Scientist: The site centers on a tyrosine in one strand of the target, a bacterial CarD C-terminal domain-containing protein. How does our minibinder meet it?

The target sequence is MNLKVGDFVSGNGISIGEFLGIQELGIQGTDHFMKIKDSHKQAIHYLPVSSESNFRKLPSRSTITRNLGILKDEKAIDIGEIEGSRYNYFKAKLEKNEFKSEIEVFHDLQVLKRDKEATLGEKKLLNGLKEKLVYELGHILAKDSKEVEGMLELQ

The starting binder is NKEVEDFIKDFKEPFDIYIYDPGGTAYKVLTAEEVKKMTPEELFERVKKTAKEAFKFDPDFWLSLLQ

Predicted complex (target, then binder):
Amino acid sequence: MNLKVGDFVSGNGISIGEFLGIQELGIQGTDHFMKIKDSHKQAIHYLPVSSESNFRKLPSRSTITRNLGILKDEKAIDIGEIEGSRYNYFKAKLEKNEFKSEIEVFHDLQVLKRDKEATLGEKKLLNGLKEKLVYELGHILAKDSKEVEGMLELQ
Amino acid sequence: NKEVEDFIKDFKEPFDIYIYDPGGTAYKVLTAEEVKKMTPEELFERVKKTAKEAFKFDPDFWLSLLQ
Repeated sequence: MNLKVGDFVSGNGISIGEFLGIQELGIQGTDHFMKIKDSHKQAIHYLPVSSESNFRKLPSRSTITRNLGILKDEKAIDIGEIEGSRYNYFKAKLEKNEFKSEIEVFHDLQVLKRDKEATLGEKKLLNGLKEKLVYELGHILAKDSKEVEGMLELQ
Repeated sequence: NKEVEDFIKDFKEPFDIYIYDPGGTAYKVLTAEEVKKMTPEELFERVKKTAKEAFKFDPDFWLSLLQ
């Protein structure tokens, strides 16, 4: 990933972080750290440079518009094809840290909840993912949480 | 000095400070309240000390495994 100072990223448990550059912290030659500003939690994070692969850049507005179209489908994306634990499948898909995958999982979890088939673990996963998406999209689109929640509702 | 200036330039207001190990575990080094009470030099030294501890290689441990 080609990060520049001022780029916004998501990953490593950070919903939205501003990349501030690389900081050497005085362990000879081996301790270069990514410096990430997380205004939501009011925190500065220092992560080893190897952690870069676990970040993604925030999606463009056009990417958001295209992927929110997924929510218009009355049918689930993956549910009918899942073998084994649904919870583990959704967790693994979210660990890819891809915006499209997050929308697809969010959609499937909403379908399960609508149909009264979501487990307690899946409801918790849905709520956490909803909070993350509302915050991220509110930031990108300059919209309040109520507006973004409306955009994320099943169609 | 330049190292401290580069370090502190982004602390316009106090923030909690986290350091991550290579495995991805986050350690809260300092709270925003603690940061408020420090000079830039004190803060930089504290963060460096904690980073060293998080990435401490223990050569005596590794030598014991090789024997």

Colleague: The structures and outcomes here are model predictions, not measurements, and real binding may differ. That tyrosine is the target's Y46. Binder residues 16 to 20 pair with its strand through backbone hydrogen bonds, while the binder's third helix covers the target's L25, I27 and F33. Each round alters the binder and is compared with the baseline, the best design so far.

Scientist: What about F to G at position 15 with K to E at 52?

Colleague: The pair is predicted to be harmless, with no gain, so the baseline stays. Glycine gives up the ring's packing on the target's K37 and I44 and only grazes Q42 and A43, suggesting the ring is dispensable. E52 still rests on the target's I27.

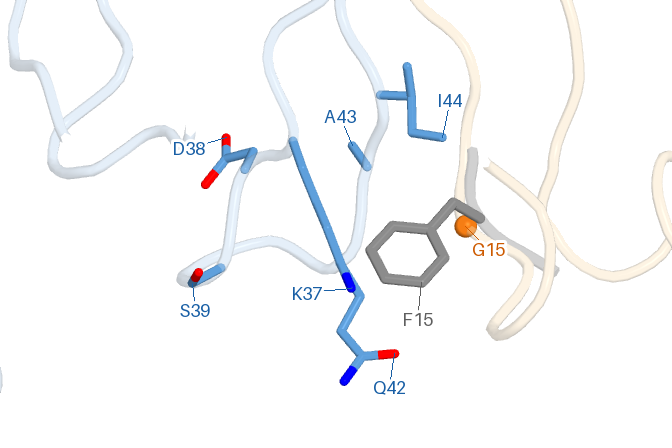
F to G at 15 near the target's K37, Q42, A43 and I44, with the old side chain gray, the new orange and the target blue. The close-ups each come from a single predicted structure, whose polar contacts are dashed; the description keeps to bonds found in a majority of the models.

Scientist: F to M at 11 and I to R at 19?

Colleague: Computed binding goes down sharply, and no reliable pose emerges. F11 had leaned on the target's I44, and I19 lay beside its F33 and Y46. A charge may sit badly among those rings, though either swap could be responsible.

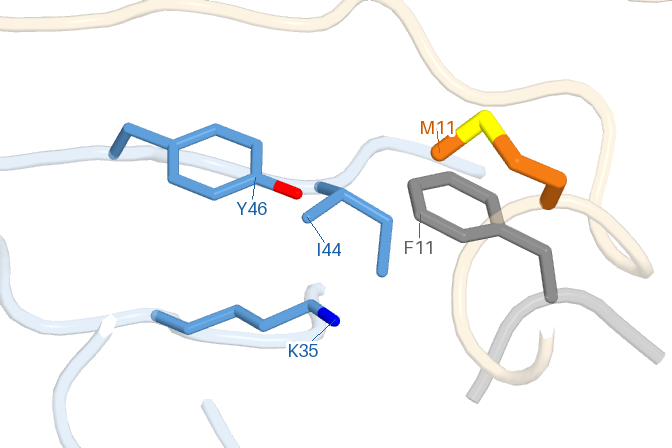
F to M at 11, overlaid on the earlier pose, with the target's K35, I44 and Y46.

Scientist: D to Q at 10 and D to M at 16?

Colleague: Predicted binding is much weaker. In the first helix, neutral Q10 loses the salt bridge to the target's K35 and the packing on L20, which may explain part of it. M16 preserves the backbone bonds to the target's Q42 and I44.

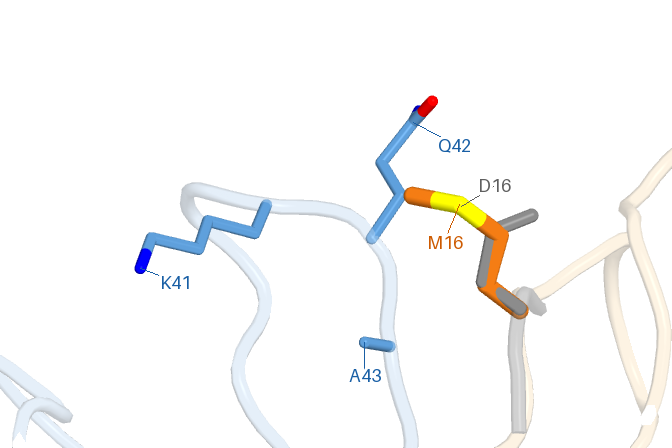
D to M at 16 beside the target's K41, Q42 and A43.

Scientist: D to Q at 10 again, with Y to V at 20?

Colleague: That is computed to be unfavorable. Q10 touches the target's L20 and K35, but without the salt bridge. Valine keeps the backbone bond to the target's Y46 and contact with L47, yet loses the tyrosine's hydrogen bond and packing with H45. Both losses could matter.

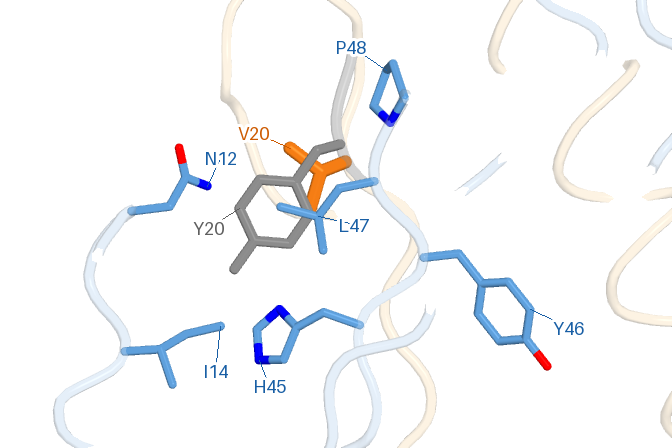
Y to V at 20 beside the target's H45, Y46 and L47.

Scientist: D to I at 16 and F to V at 44?

Colleague: They are predicted to be very harmful. I16 makes the same contacts as aspartate. In the third helix, position 44 loses a light touch on the target's Q23 and L25, and binder K48 slips off L25. Those changes hardly explain so large a drop.

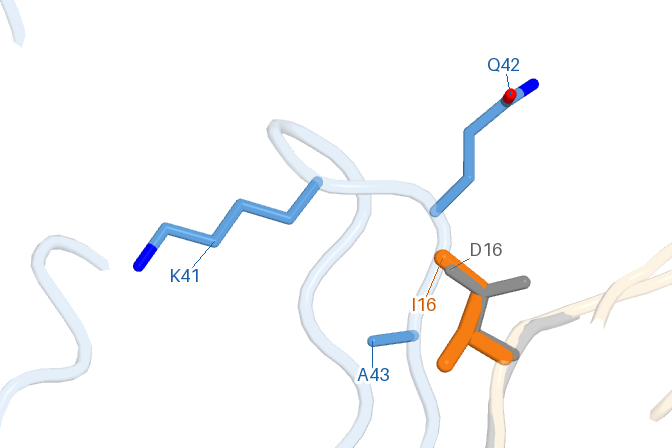
D to I at 16 beside the target's K41, Q42 and A43.

Scientist: F to A at 15 and D to N at 21?

Colleague: Computed binding goes up, and both swaps enter the baseline. Alanine retains packing on the target's Q42 and A43, while N21 just brushes P48, as aspartate did. Binder I19 settles against the target's Y46, and binder F55 against I27. That repacking might help, but neither swap can be credited alone.

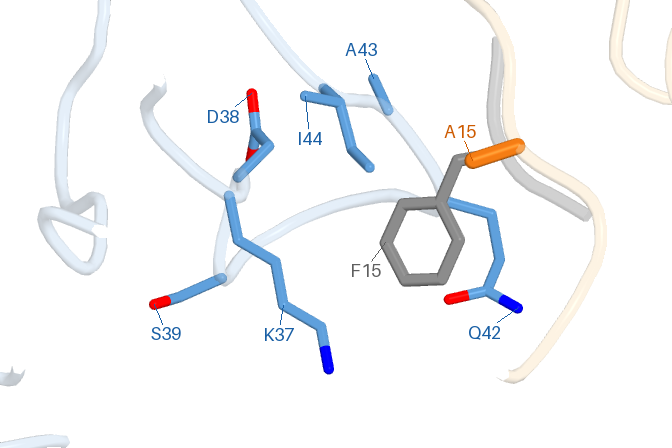
F to A at 15 near the target's K37, Q42, A43 and I44.

Scientist: F to G at 11 and A back to F at 15?

Colleague: Predicted binding is about the same, so neither is kept. Glycine loses the target's I44, but F15 now reaches it, along with K37 and S39. One ring may be substituting for the other.

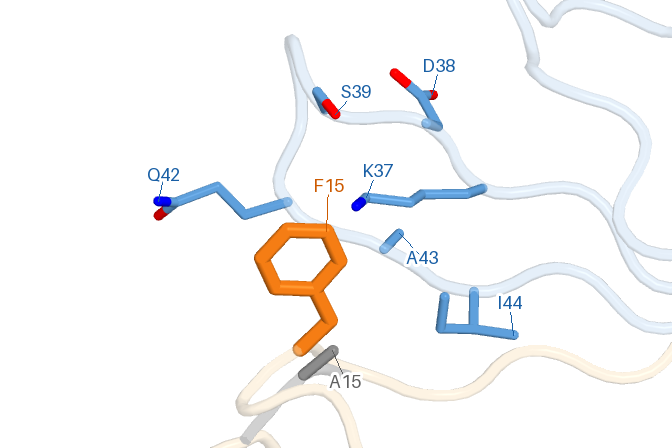
A to F at 15 near the target's K37, S39, Q42, A43 and I44.

Scientist: Y to E at 20 and K to H at 48?

Colleague: These are computed to be strongly unfavorable, leaving no trustworthy pose. Y20 had covered the target's H45 and L47, and K48 had lain on L25. Glutamate probably replaces an aromatic face poorly, though the histidine may contribute.

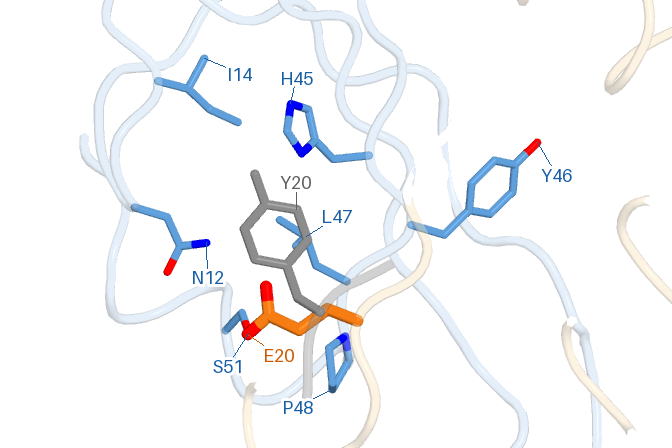
Y to E at 20 with the target's H45, Y46 and L47.

Scientist: F to R at 44 and F to A at 61?

Colleague: Computed binding drops a long way. F61, in the fourth helix, had packed on the target's I27 and Q28, and F44 had skimmed Q23 and E24. Neither replacement holds a contact. Losing both rings might also loosen the binder's fold.

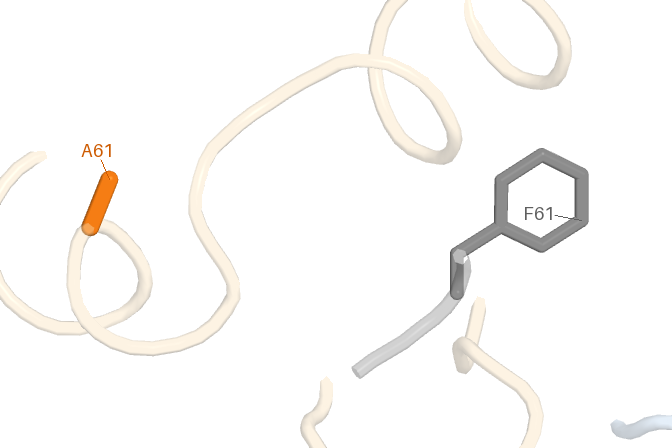
F to A at 61, with the old binder overlaid on the new pose and no target residue near enough to draw.

Scientist: E to F at 13 and D to T at 16?

Colleague: Predicted binding barely moves, and the baseline stands. The loop loses E13's hydrogen bond to the target's Q42. T16 maintains the strand pairing and packing on the target's A43, so aspartate seems not to be essential.

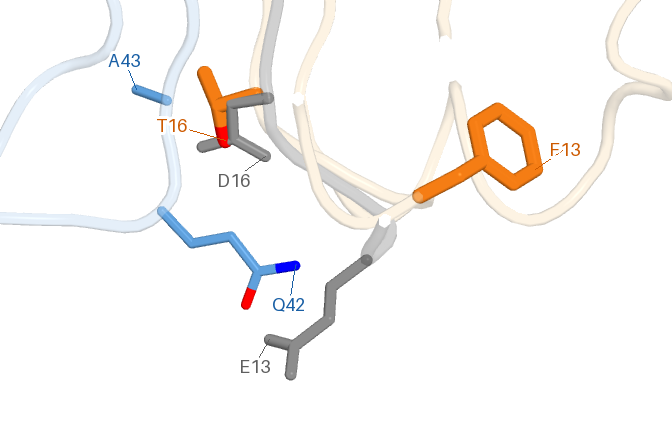
D to T at 16 and E to F at 13 near the target's Q42 and A43.

Scientist: A to F at 15 with A to P at 32?

Colleague: Predicted binding is far weaker. F15 regains its contacts from the target's K37 to I44, and position 32 stays off the interface. Since F15 was tolerated earlier, I suspect proline, which lacks a backbone NH, disturbs the second helix.

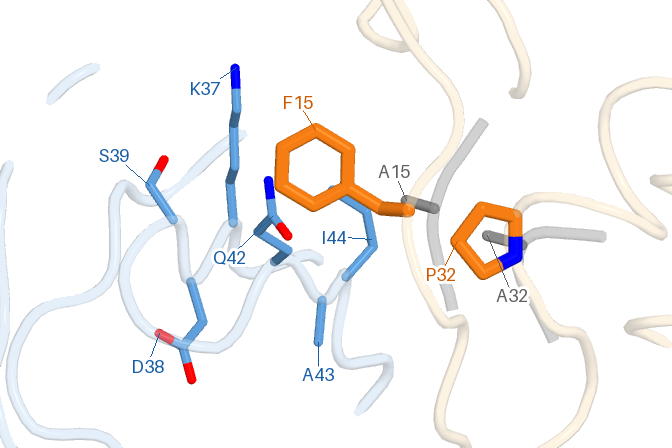
A to F at 15 and A to P at 32, with the target's K37, Q42, A43 and I44.

Scientist: D to H at 6 and F to K at 44?

Colleague: They are predicted to be harmless but no better, and are left out. Position 6 trades a faint contact with the target's K35 for faint ones with V5, L20 and G21. K44 skims the target's Q23, E24 and L25, so position 44 apparently needs no ring.

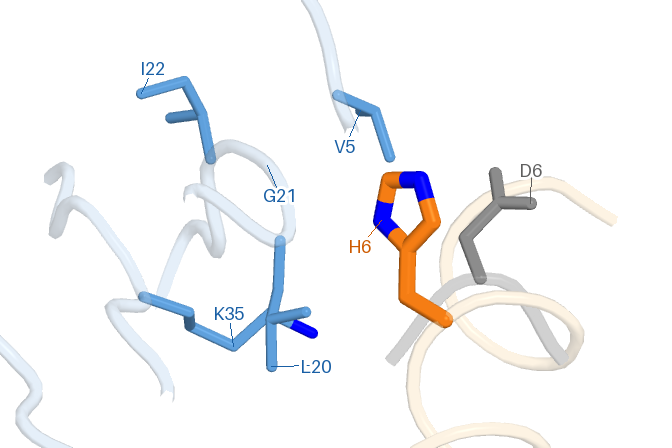
D to H at 6, with the old binder overlaid on the new pose, near the target's V5, L20, G21 and K35.

Scientist: I to E at 19 and K to Q at 48?

Colleague: The prediction is that they are very harmful, with no dependable pose. I19 had packed on the target's F33 and Y46, and K48 on L25. Both charges tried at 19 accompany a lost pose, suggesting it needs a hydrophobic side chain, though neither came alone.

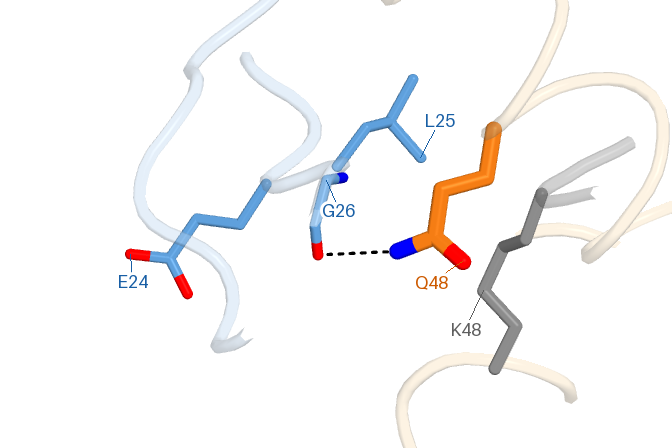
K to Q at 48 with the target's E24, L25 and G26.

Scientist: A to S at 15 and K to E at 52?

Colleague: Computed binding holds level, so the baseline is unchanged. Serine rests on the target's A43 and I44 instead of Q42 and A43, and E52 packs on I27, which lysine only grazed. Both positions look permissive.

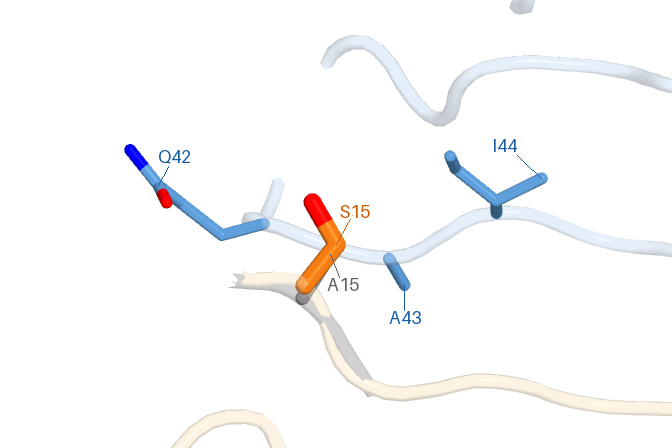
A to S at 15 beside the target's Q42, A43 and I44.

Scientist: F to R at 11 and K to E at 48?

Colleague: Computed binding goes down. Arginine loses the target's I44, with no F15 to compensate. E48 exchanges packing on the target's L25 for a hydrogen bond to G26's backbone. That bond seemingly cannot repay the lost nonpolar contact.

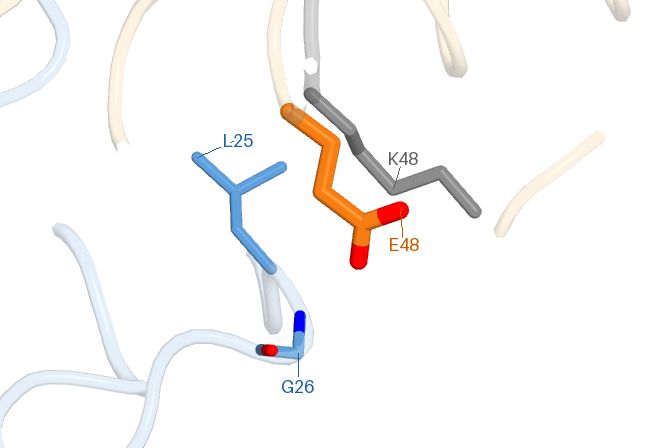
K to E at 48 beside the target's L25 and G26.

Scientist: F to I at 11 and A to P at 51?

Colleague: This is computed to be highly unfavorable, and the pose shifts. I11 still meets the target's I44, but position 51 loses I27, and binder K48 and F55 lose their hold on the same patch. Proline plausibly distorts the third helix.

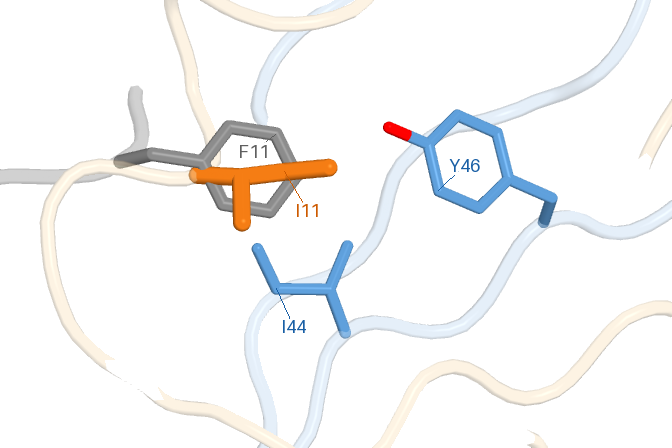
F to I at 11 beside the target's I44 and Y46.

Scientist: K to R at 28 and F to I at 55?

Colleague: Predicted binding is stronger, and both join the baseline. Position 28, in the second strand, has no lasting target contact either way. Position 55 moves from the target's I27 and F33 to F33 and P48, and binder A51 regains L25 and F33. The smaller side chain may seat the helix better, though its effect is not isolated.

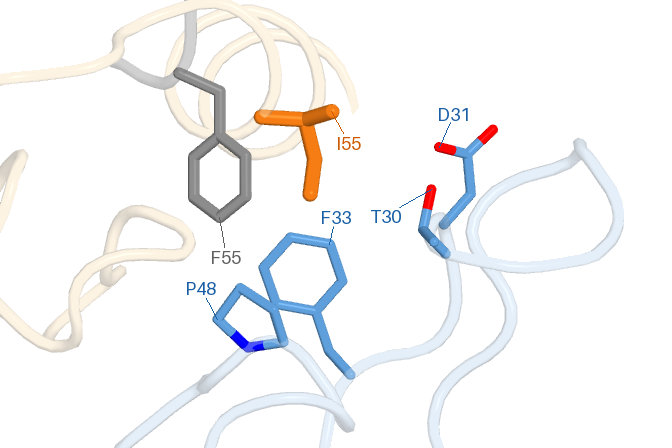
F to I at 55, with the old binder overlaid on the new pose, near the target's D31, F33 and P48.

Scientist: Which design is best overall?

Colleague: That one, carrying A15, N21, R28 and I55. Its modelled interface is confident, and predicted binding is far stronger than at the start.

Its sequence is NKEVEDFIKDFKEPADIYIYNPGGTAYRVLTAEEVKKMTPEELFERVKKTAKEAIKFDPDFWLSLLQ

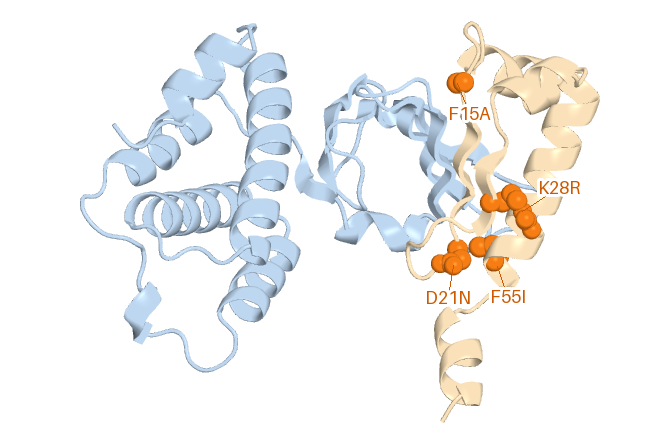
The final complex, with the target pale blue, the binder pale orange and the changed side chains as orange spheres.

Scientist: So what does this target want?

Colleague: The predictions favor a strand at binder positions 16 to 20 paired with the target's Q42, I44 and Y46. Binder Y18 and Y20 supply rings against the target's H45 and hydrogen bonds to K41 and H45, while I17 lies on Y46. Nearby, they favor an acid at 10 for the target's K35, an aromatic at 11 for I44, and room for a small residue at 15.

On the third helix, they favor lysine's long chain at 48, alanine at 51 and isoleucine at 55, covering the target's L25, F33 and P48. They argue against charges at 19, losing the tyrosine at 20, large hydrophobics at 16 and prolines in helices. Because the swaps come in pairs, each single-position preference remains an inference.